Client: The target is an integrase from an unclassified Limnohabitans.

Target sequence: MAAAKSLTPAELQRVLAYIDTQAYAQRNRAMLMMTVAAGLRVSEVAGLTLGDVLDSTGAVRSEVFLASHRVKHGHARTIFINSRLQQELATFIATRTHLDPSFPLFASHRGPRRHFSPNTLAQHFYWLYRKAGVSGASSHSGRKTFLTSLASQGISVFVLAKLAGHKDIKTTMRYVTTSDDMLRKAVELV

Starting minibinder sequence: SENEGLSPKQIDVAREFARRLAERDPRLEAEYREKERELARFLAAGNEEGARIVGSEFVVFIIDPSDEDDDDSELAELLEALARV

Predicted structure:
């Protein structure tokens, strides 16, 4: 089994440029950016609803709570949405005519109430990277890119682990601390 | 300098943990070997910045080793080891 690679900045721009020439460009940009800028797994992206990302005023949230039944290993976590990703989401959502909170954020071509299946969305990313000319990438590459970008900029291992969804990591180190503010600031680096 | 990441000693710690993880899980061995080859190429070329970036990617390898894993046990040991150096 070949492991997913992270995307270089040039490869990310190539993928975005390819998306912009295709149908559903704003949706597909936002789906990609959920992985590369917020670190979501494909199954988590597929399950998002409008209510997850829009507050009661219709503004894009800076934090999205993923309940335990919605994540691979059952550990609920908060996803932090940085300013760049908030803008991408707002741009995409402005193209929608029906904003029922229960509707999928990223609807499949089958209708505004139809989520992608996780498998269909994984295949979407696989073919997206191949058609954009990026070899070695897979559906996990966006999340890898998110974590690698932060690691290369010196974000601590503990903050990276929290952003990746590791919860309640036991450690005896007294200086290893996190807060939501630290996580929120960290994601602004992507 | 824009790289405020791990020290050289901390990178060596991360590499050791990544090696042990790859030895216990054959599905990860190819990724681990590729990262070691990439590091060796940067070191041979004298590319200190590239070496530091790839060194930091060993941490990501441990945190998110593949679509299949989300194991906290190695991470806790890594955090303790990094604090000591």
């Amino acid at each position: 089994m070949a492991a997913a690679k992270s995307l270089t900045p040039a490869e990310l721009q190539r993928v975005l440029a390819y998306i912009d020439t295709q149908a559903y460009a704003q949706r597909n940009r936002a789906m990609l950016m959920m992985t590369v800028a917020a670190g979501l797994r494909v199954s988590e992206v597929a399950g998002l609803t409008l209510g997850d990302v829009l507050d009661s005023t219709g503004a894009v949230r800076s934090e999205v709570f993923l309940a335990s039944h919605r994540v691979k290993h059952g550990h609920a976590r908060t996803i932090f949405i940085n300013s760049r990703l908030q803008q991408e989401l707002a741009t995409f959502i402005a193209t929608r005519t029906h904003l029922d909170p229960s509707f999928p954020l990223f609807a499949s071509h089958r209708g505004p109430r139809r989520h992608f299946s996780p498998n269909t969305l994984a295949q979407h990313f696989y073919w997206l990277y191949r058609k954009a000319g990026v070899s070695g990438a897979s559906s996990h590459s966006g999340r890898k890119t998110f974590l690698t970008s932060l690691a290369s900029q010196g974000i601590s291992v503990f903050v990276l682990a929290k952003l990746a969804g590791h919860k309640d990591i036991k450690t005896t180190m007294r200086y290893v601390t996190t807060s939501d503010d630290m996580l929120r600031k960290a994601v602004e680096l992507v | 300098s824009e790289n405020e990441g791990l020290s050289p000693k901390q990178i060596d710690v991360a590499r050791e943990f990544a090696r042990r993880l790859a030895e216990r899980d054959p599905r990860l061995e190819a990724e681990y070997r590729e990262k070691e080859r990439e590091l060796a190429r940067f070191l041979a070329a004298g590319n200190e910045e590239g070496a530091r970036i790839v060194g930091s990617e060993f941490v990501v390898f441990i945190i998110d080793p593949s679509d299949e894993d989300d194991d906290d046990s190695e991470l806790a040991e890594l955090l303790e080891a990094l604090a000591r150096v």

Consultant: All the structures and binding outcomes here are computed predictions, and none has been measured.

Client: What comes of S to A at position 66? This serine, in the binder's third helix, only grazes target H140 and K144.

Consultant: The variant is strongly disfavored by the calculation and has no reliable placement on the target. Such faint contacts do not explain so large a loss.

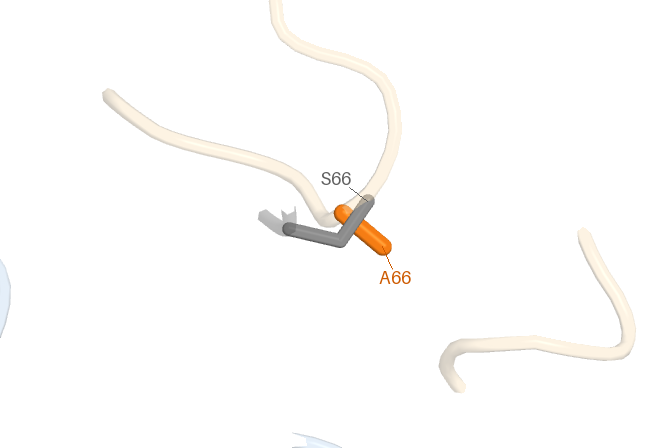
S to A at position 66, overlaid on the earlier pose, with the old side chain gray and the new one orange; target residues, blue in close-ups, are too distant to appear. Only one of the repeated predictions is pictured each time, with dashes for its possible hydrogen bonds; the text follows the consensus of the predictions, so the two can differ.

Client: In the same helix, V60 rests against target L147. What about V to A at position 60?

Consultant: It underperforms in silico, and its pose is uncertain. Alanine is probably too short to preserve the hydrophobic contact with that leucine.

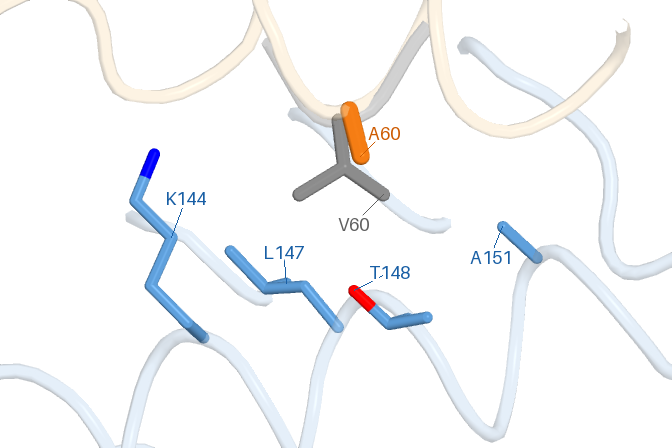
V to A at position 60, overlaid on the earlier pose beside target K144, L147, T148 and A151.

Client: And D to Q at position 64? This third-helix aspartate lies against target H140, R143 and L147, with a hydrogen bond to H140, a salt bridge to R143 and a backbone hydrogen bond to K144.

Consultant: The predicted effect is strongly negative, with no dependable pose. Glutamine likely gives up the salt bridge while offering little in exchange.

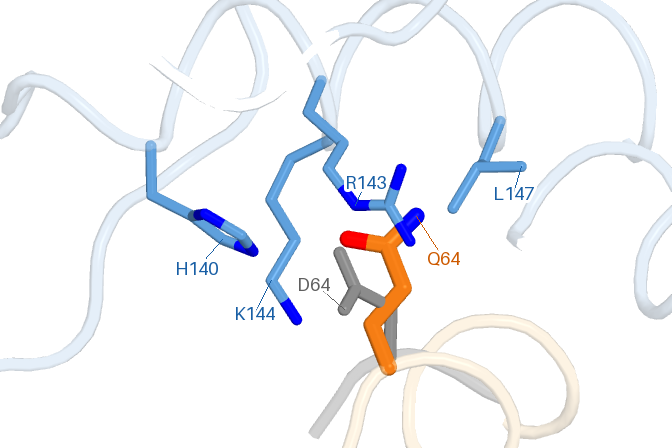
D to Q at position 64, overlaid on the earlier pose among target H140, R143, K144 and L147.

Client: How does E to L at position 57 fare? The glutamate, also in the third helix, touches target T148.

Consultant: This variant outperforms the start in silico and becomes the working design. Leucine keeps the T148 contact, and a nonpolar side chain may suit threonine's methyl group better than a charged one. Elsewhere, binder D72 gains a hydrogen bond to target H75 but stops packing against H166, while binder L75 and L82 lose target A161 and V157, respectively.

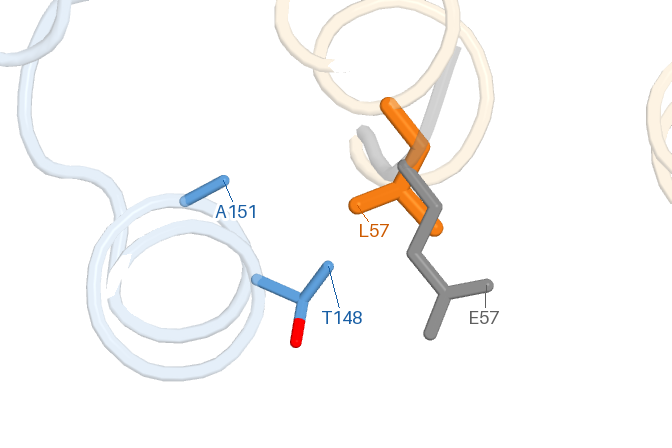
E to L at position 57, with target T148 and A151.

Client: Near that helix's end, E68 brushes target K72 and H73. What does E to M at position 68 do?

Consultant: It is predicted to be very harmful, leaving the complex poorly defined. The negative charge may matter near the target's lysine even without close contact.

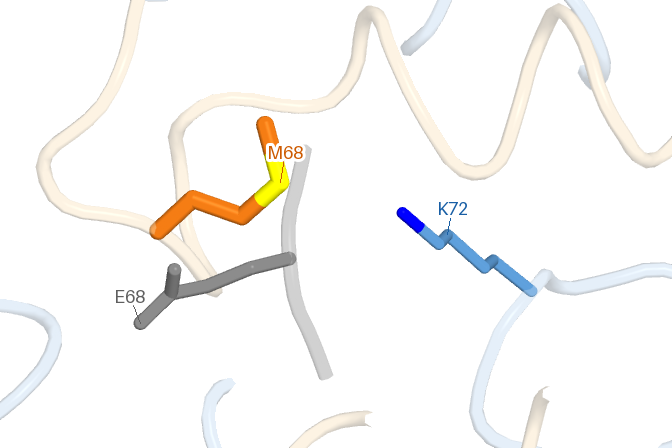
E to M at position 68, with target K72.

Client: What about D to F at position 72, in the following loop? The aspartate hydrogen-bonds to target H75 and H166.

Consultant: The calculation heavily disfavors it and yields no trustworthy pose. A phenylalanine side chain cannot make those hydrogen bonds, and its ring may crowd the histidines.

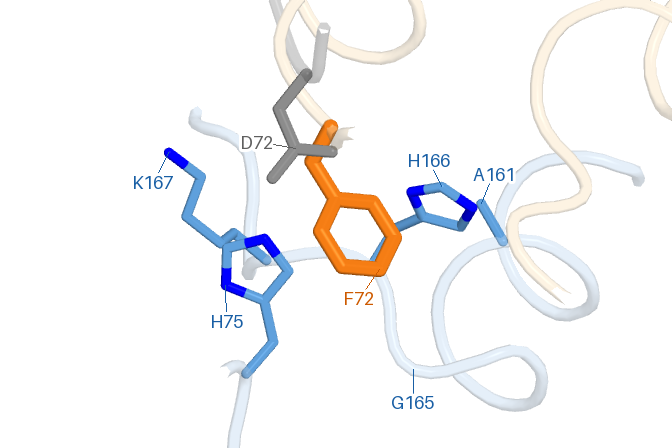
D to F at position 72, overlaid on the earlier pose near target H75, H166 and K167.

Client: One variant combines I to S at position 53, V to T at position 60 and D to H at position 64, all in the third helix. I53 touches target S152, V60 touches L147, and D64 engages H140, R143, K144 and L147.

Consultant: Together they underperform by a wide margin in silico, without a convincing pose. Making two hydrophobic contacts polar while removing a salt bridge could explain it, though no single edit can be blamed.

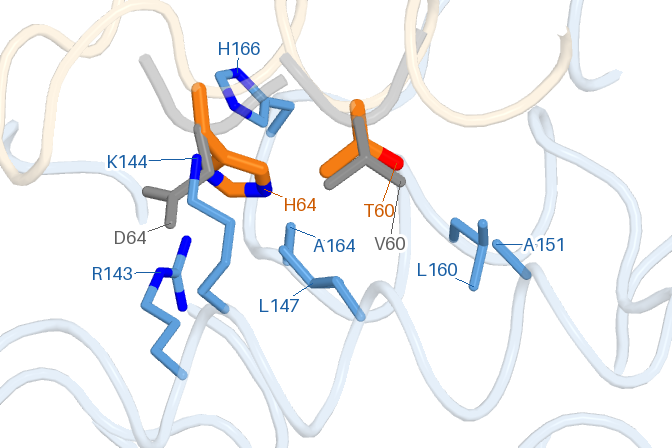
D to H at position 64 and V to T at position 60, overlaid on the earlier pose near target R143, K144, L147 and A151.

Client: What of R to F at position 27, E to R at position 31 and D to E at position 72 together? In the second helix, R27 skims target M1, A2 and A3, and E31 forms a salt bridge with target K144. D72 has its bonds to target H75 and H166.

Consultant: The predicted effect is sharply negative, and the binder's placement is unclear. Reversing the charge facing K144 is a plausible cause, but the other edits may contribute.

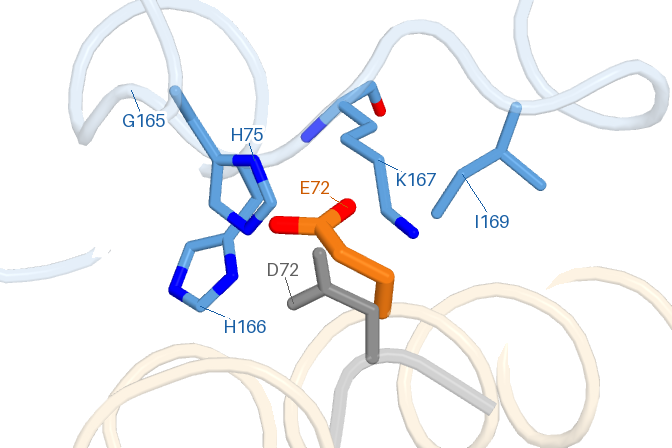
D to E at position 72, overlaid on the earlier pose near target H75, H166 and I169.

Client: Suppose the edit is D to F at position 64, replacing the aspartate that bonds to target H140, R143 and K144 and touches L147.

Consultant: That is favored by the calculation and joins the working design. Phenylalanine lies against all four residues, probably trading polar bonds for packing on the histidine ring, the leucine and the hydrocarbon stems of arginine and lysine. Binder D67 gains salt bridges to target R41 and R143, which may compensate for the lost charge. Binder D72 packs against target H166 again, while binder I63 loses target A161.

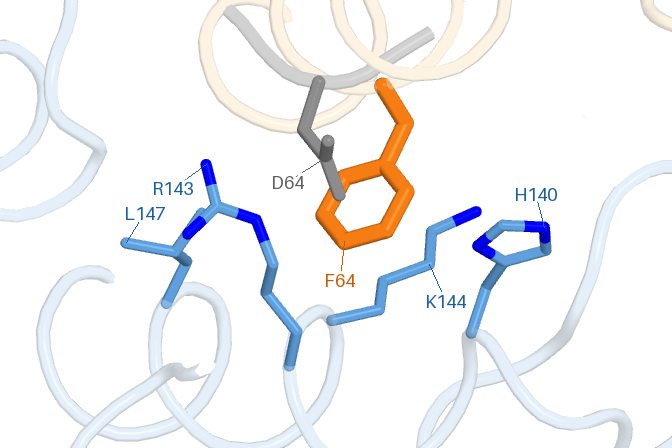
D to F at position 64, with target H140, R143, K144 and L147.

Client: In a loop near the binder's start, L6 leans on target V157. How about L to E at position 6?

Consultant: It is predicted to be highly harmful, and no clear pose emerges. A carboxylate is presumably a poor partner for the nonpolar valine.

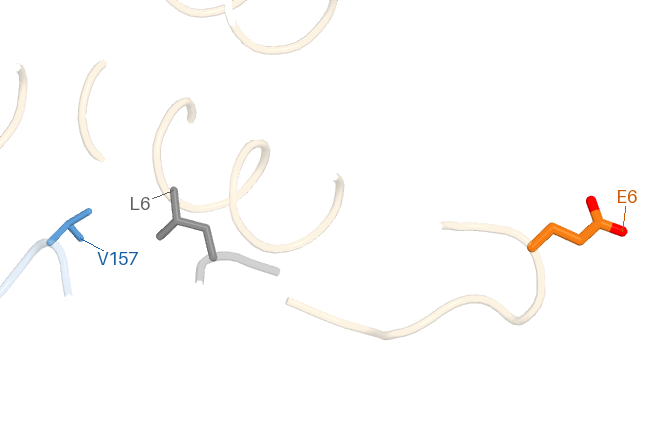
L to E at position 6, overlaid on the earlier pose beside target V157.

Client: And L to R at position 6, at that same contact with target V157?

Consultant: This also greatly underperforms in silico, again with an uncertain pose. Since both charges fare badly, leucine's hydrophobic character seems to matter.

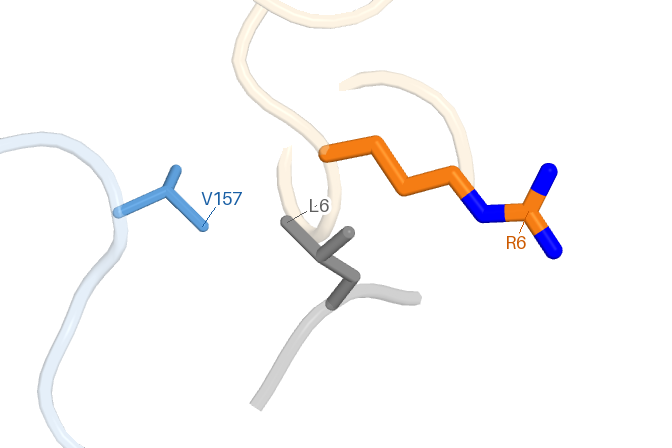
L to R at position 6, overlaid on the earlier pose beside target V157.

Client: What happens with R to V at position 27? In the working design, this second-helix arginine rests on target M1.

Consultant: The calculation strongly disfavors it. Valine only just reaches target A3, and binder D67 loses its salt bridge to target R143. The short, branched side chain may lack the necessary reach and suit the helix less well.

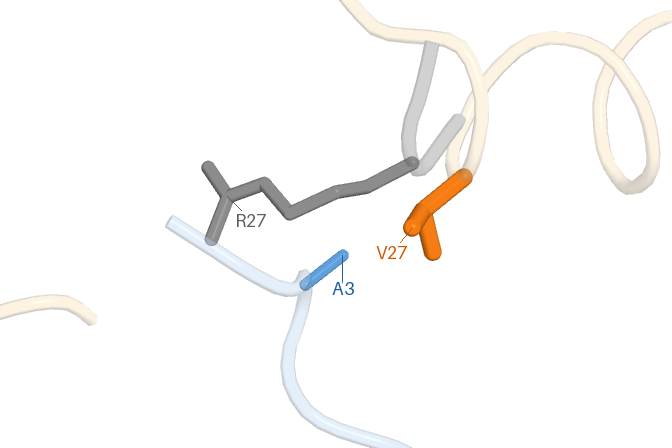
R to V at position 27, with the earlier binder overlaid on the new pose near target A3.

Client: In the binder's fourth helix, A76 has only a glancing contact with target I169. What about A to T at position 76?

Consultant: The edit is predicted to be helpful and is carried forward. Threonine hydrogen-bonds to target H166 and packs against I169, and binder L79 now meets H166 too. Having both a hydroxyl and a methyl group likely suits this partly polar, partly hydrophobic patch.

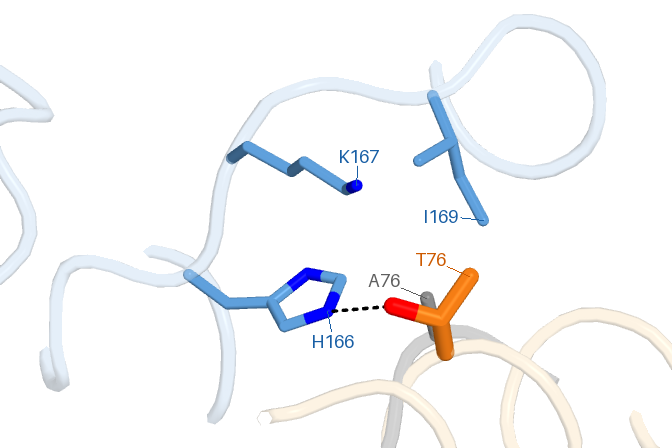
A to T at position 76, with target H166, K167 and I169.

Client: How does L to Y at position 6 compare, replacing the leucine against target V157?

Consultant: It underperforms the working design badly in silico. Tyrosine hydrogen-bonds to the backbone of target I155 and V157 and touches S156. Binder S56 gains a bond to the backbone of target A151, and binder L79 and L82 reach V157, but binder T76 and E80 lose target I169. The new bonds may not repay the lost hydrophobic packing, though the contacts leave that unsettled.

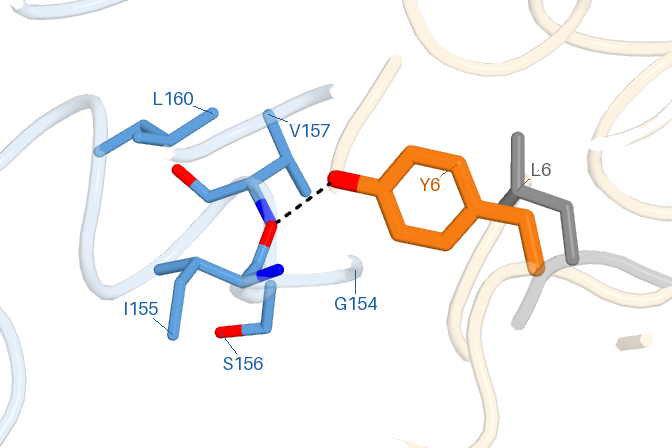
L to Y at position 6, with the earlier binder overlaid on the new pose near target I155, S156 and V157.

Client: What about L to N at position 75? This fourth-helix leucine sits against target H166.

Consultant: The predicted effect is large and negative. Asparagine hardly meets H166, and binder D72 also loses its packing there. Leucine probably supplies a nonpolar surface for the histidine ring that asparagine cannot.

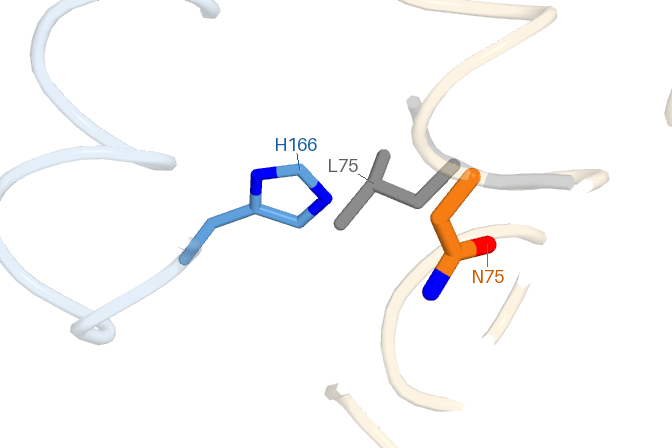
L to N at position 75, with target H166.

Client: And F to W at position 64, where phenylalanine contacts target H140, R143, K144 and L147?

Consultant: Tryptophan is heavily disfavored by the calculation. It keeps H140, R143 and K144 and adds target A4, but loses L147, while binder D72 gains a hydrogen bond to target H166. The larger ring may fit this site awkwardly.

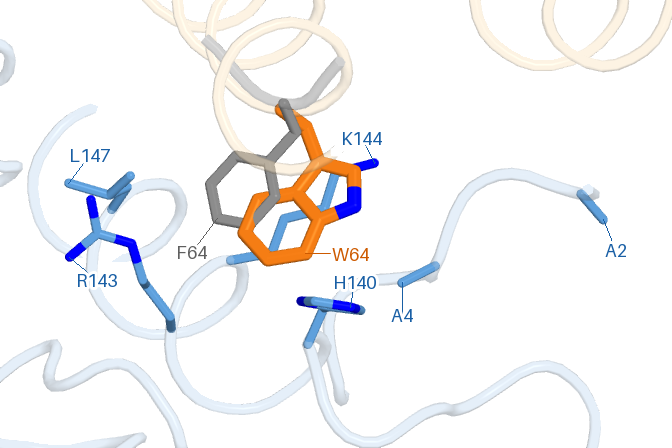
F to W at position 64, with target A4, H140, R143, K144 and L147.

Client: Consider F to M at position 64, D to T at position 69 and D to G at position 70. F64 has those same contacts. D69, at the third helix's end, grazes target K72, and D70, in the loop, grazes K72 and H73.

Consultant: The combination outperforms the working design in silico and replaces it. M64 packs against target K144, T69 lightly touches target H73, and the backbone of G70 hydrogen-bonds to H73. Binder D67 loses its backbone bond to target K72. Glycine may let the loop turn toward H73, and methionine is a flexible nonpolar partner for the lysine's stem, but the edits' contributions cannot be separated.

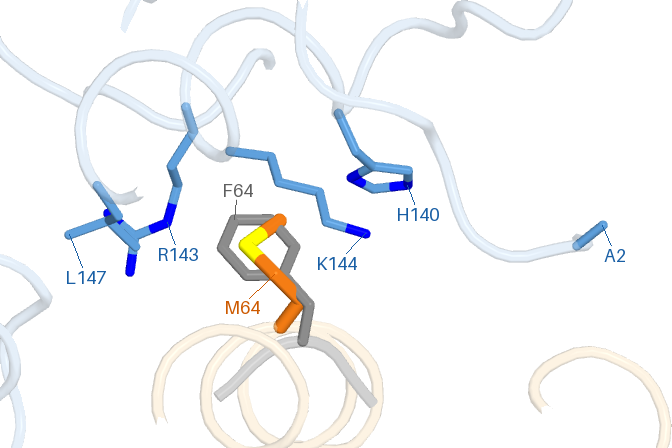
F to M at position 64, with target A2, H140, R143, K144 and L147.

Client: What does N to Y at position 3 do? This asparagine, in the binder's opening loop, has no consistent target contact.

Consultant: It is predicted to be harmless but about neutral, so the working design keeps asparagine. Tyrosine merely skims target G154 and S156, probably too lightly to matter.

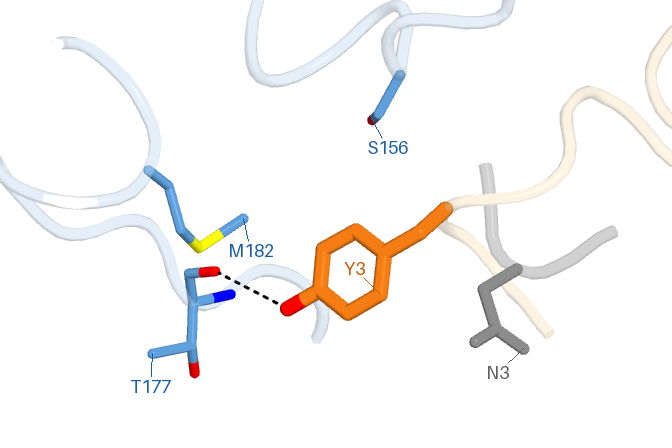
N to Y at position 3, with target S156, T177 and M182.

Client: Which design comes out best overall?

Consultant: The one carrying E to L at position 57, D to M at position 64, D to T at position 69, D to G at position 70 and A to T at position 76. It far outperforms the start in silico, and its interface is confidently predicted.

Final sequence: SENEGLSPKQIDVAREFARRLAERDPRLEAEYREKERELARFLAAGNEEGARIVGSLFVVFIIMPSDETGDDSELTELLEALARV

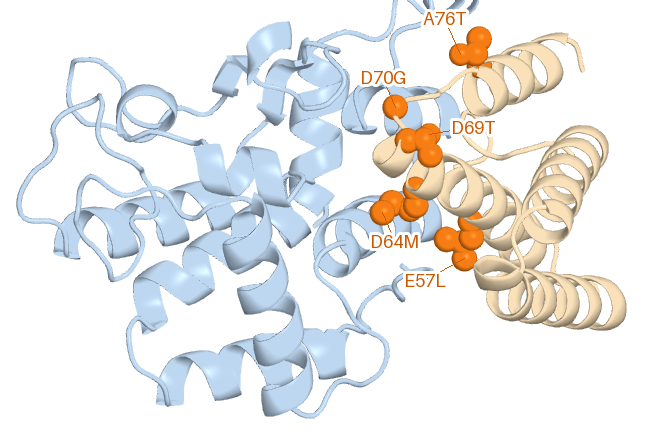
The final complex, with the target pale blue, the binder pale orange and side chains that differ from the start as orange spheres.

Client: So what does this target want from a binder?

Consultant: The predictions favor nonpolar side chains against its helices: binder L6 and V59 on target V157, L57 on T148, V60 on L147, and L79 on F158 and A161. At binder position 64, beside target K144, they favor phenylalanine, or methionine accompanied by T69 and G70. Around target H166, they favor binder L75 for packing, T76 for a hydrogen bond and aspartate at position 72.

Acidic side chains complement the target's basic ones in the model: binder E31 pairs with target K144, D67 pairs with R41 and R143, and E68 hydrogen-bonds to H140. The long binder R27 reaches target M1.

The predictions disfavor charge or tyrosine at binder position 6, valine at 27, alanine at 60, glutamine or tryptophan at 64, phenylalanine at 72 and asparagine at 75. They also favor keeping S66 and E68, so a residue that looks lightly engaged is not necessarily free to change.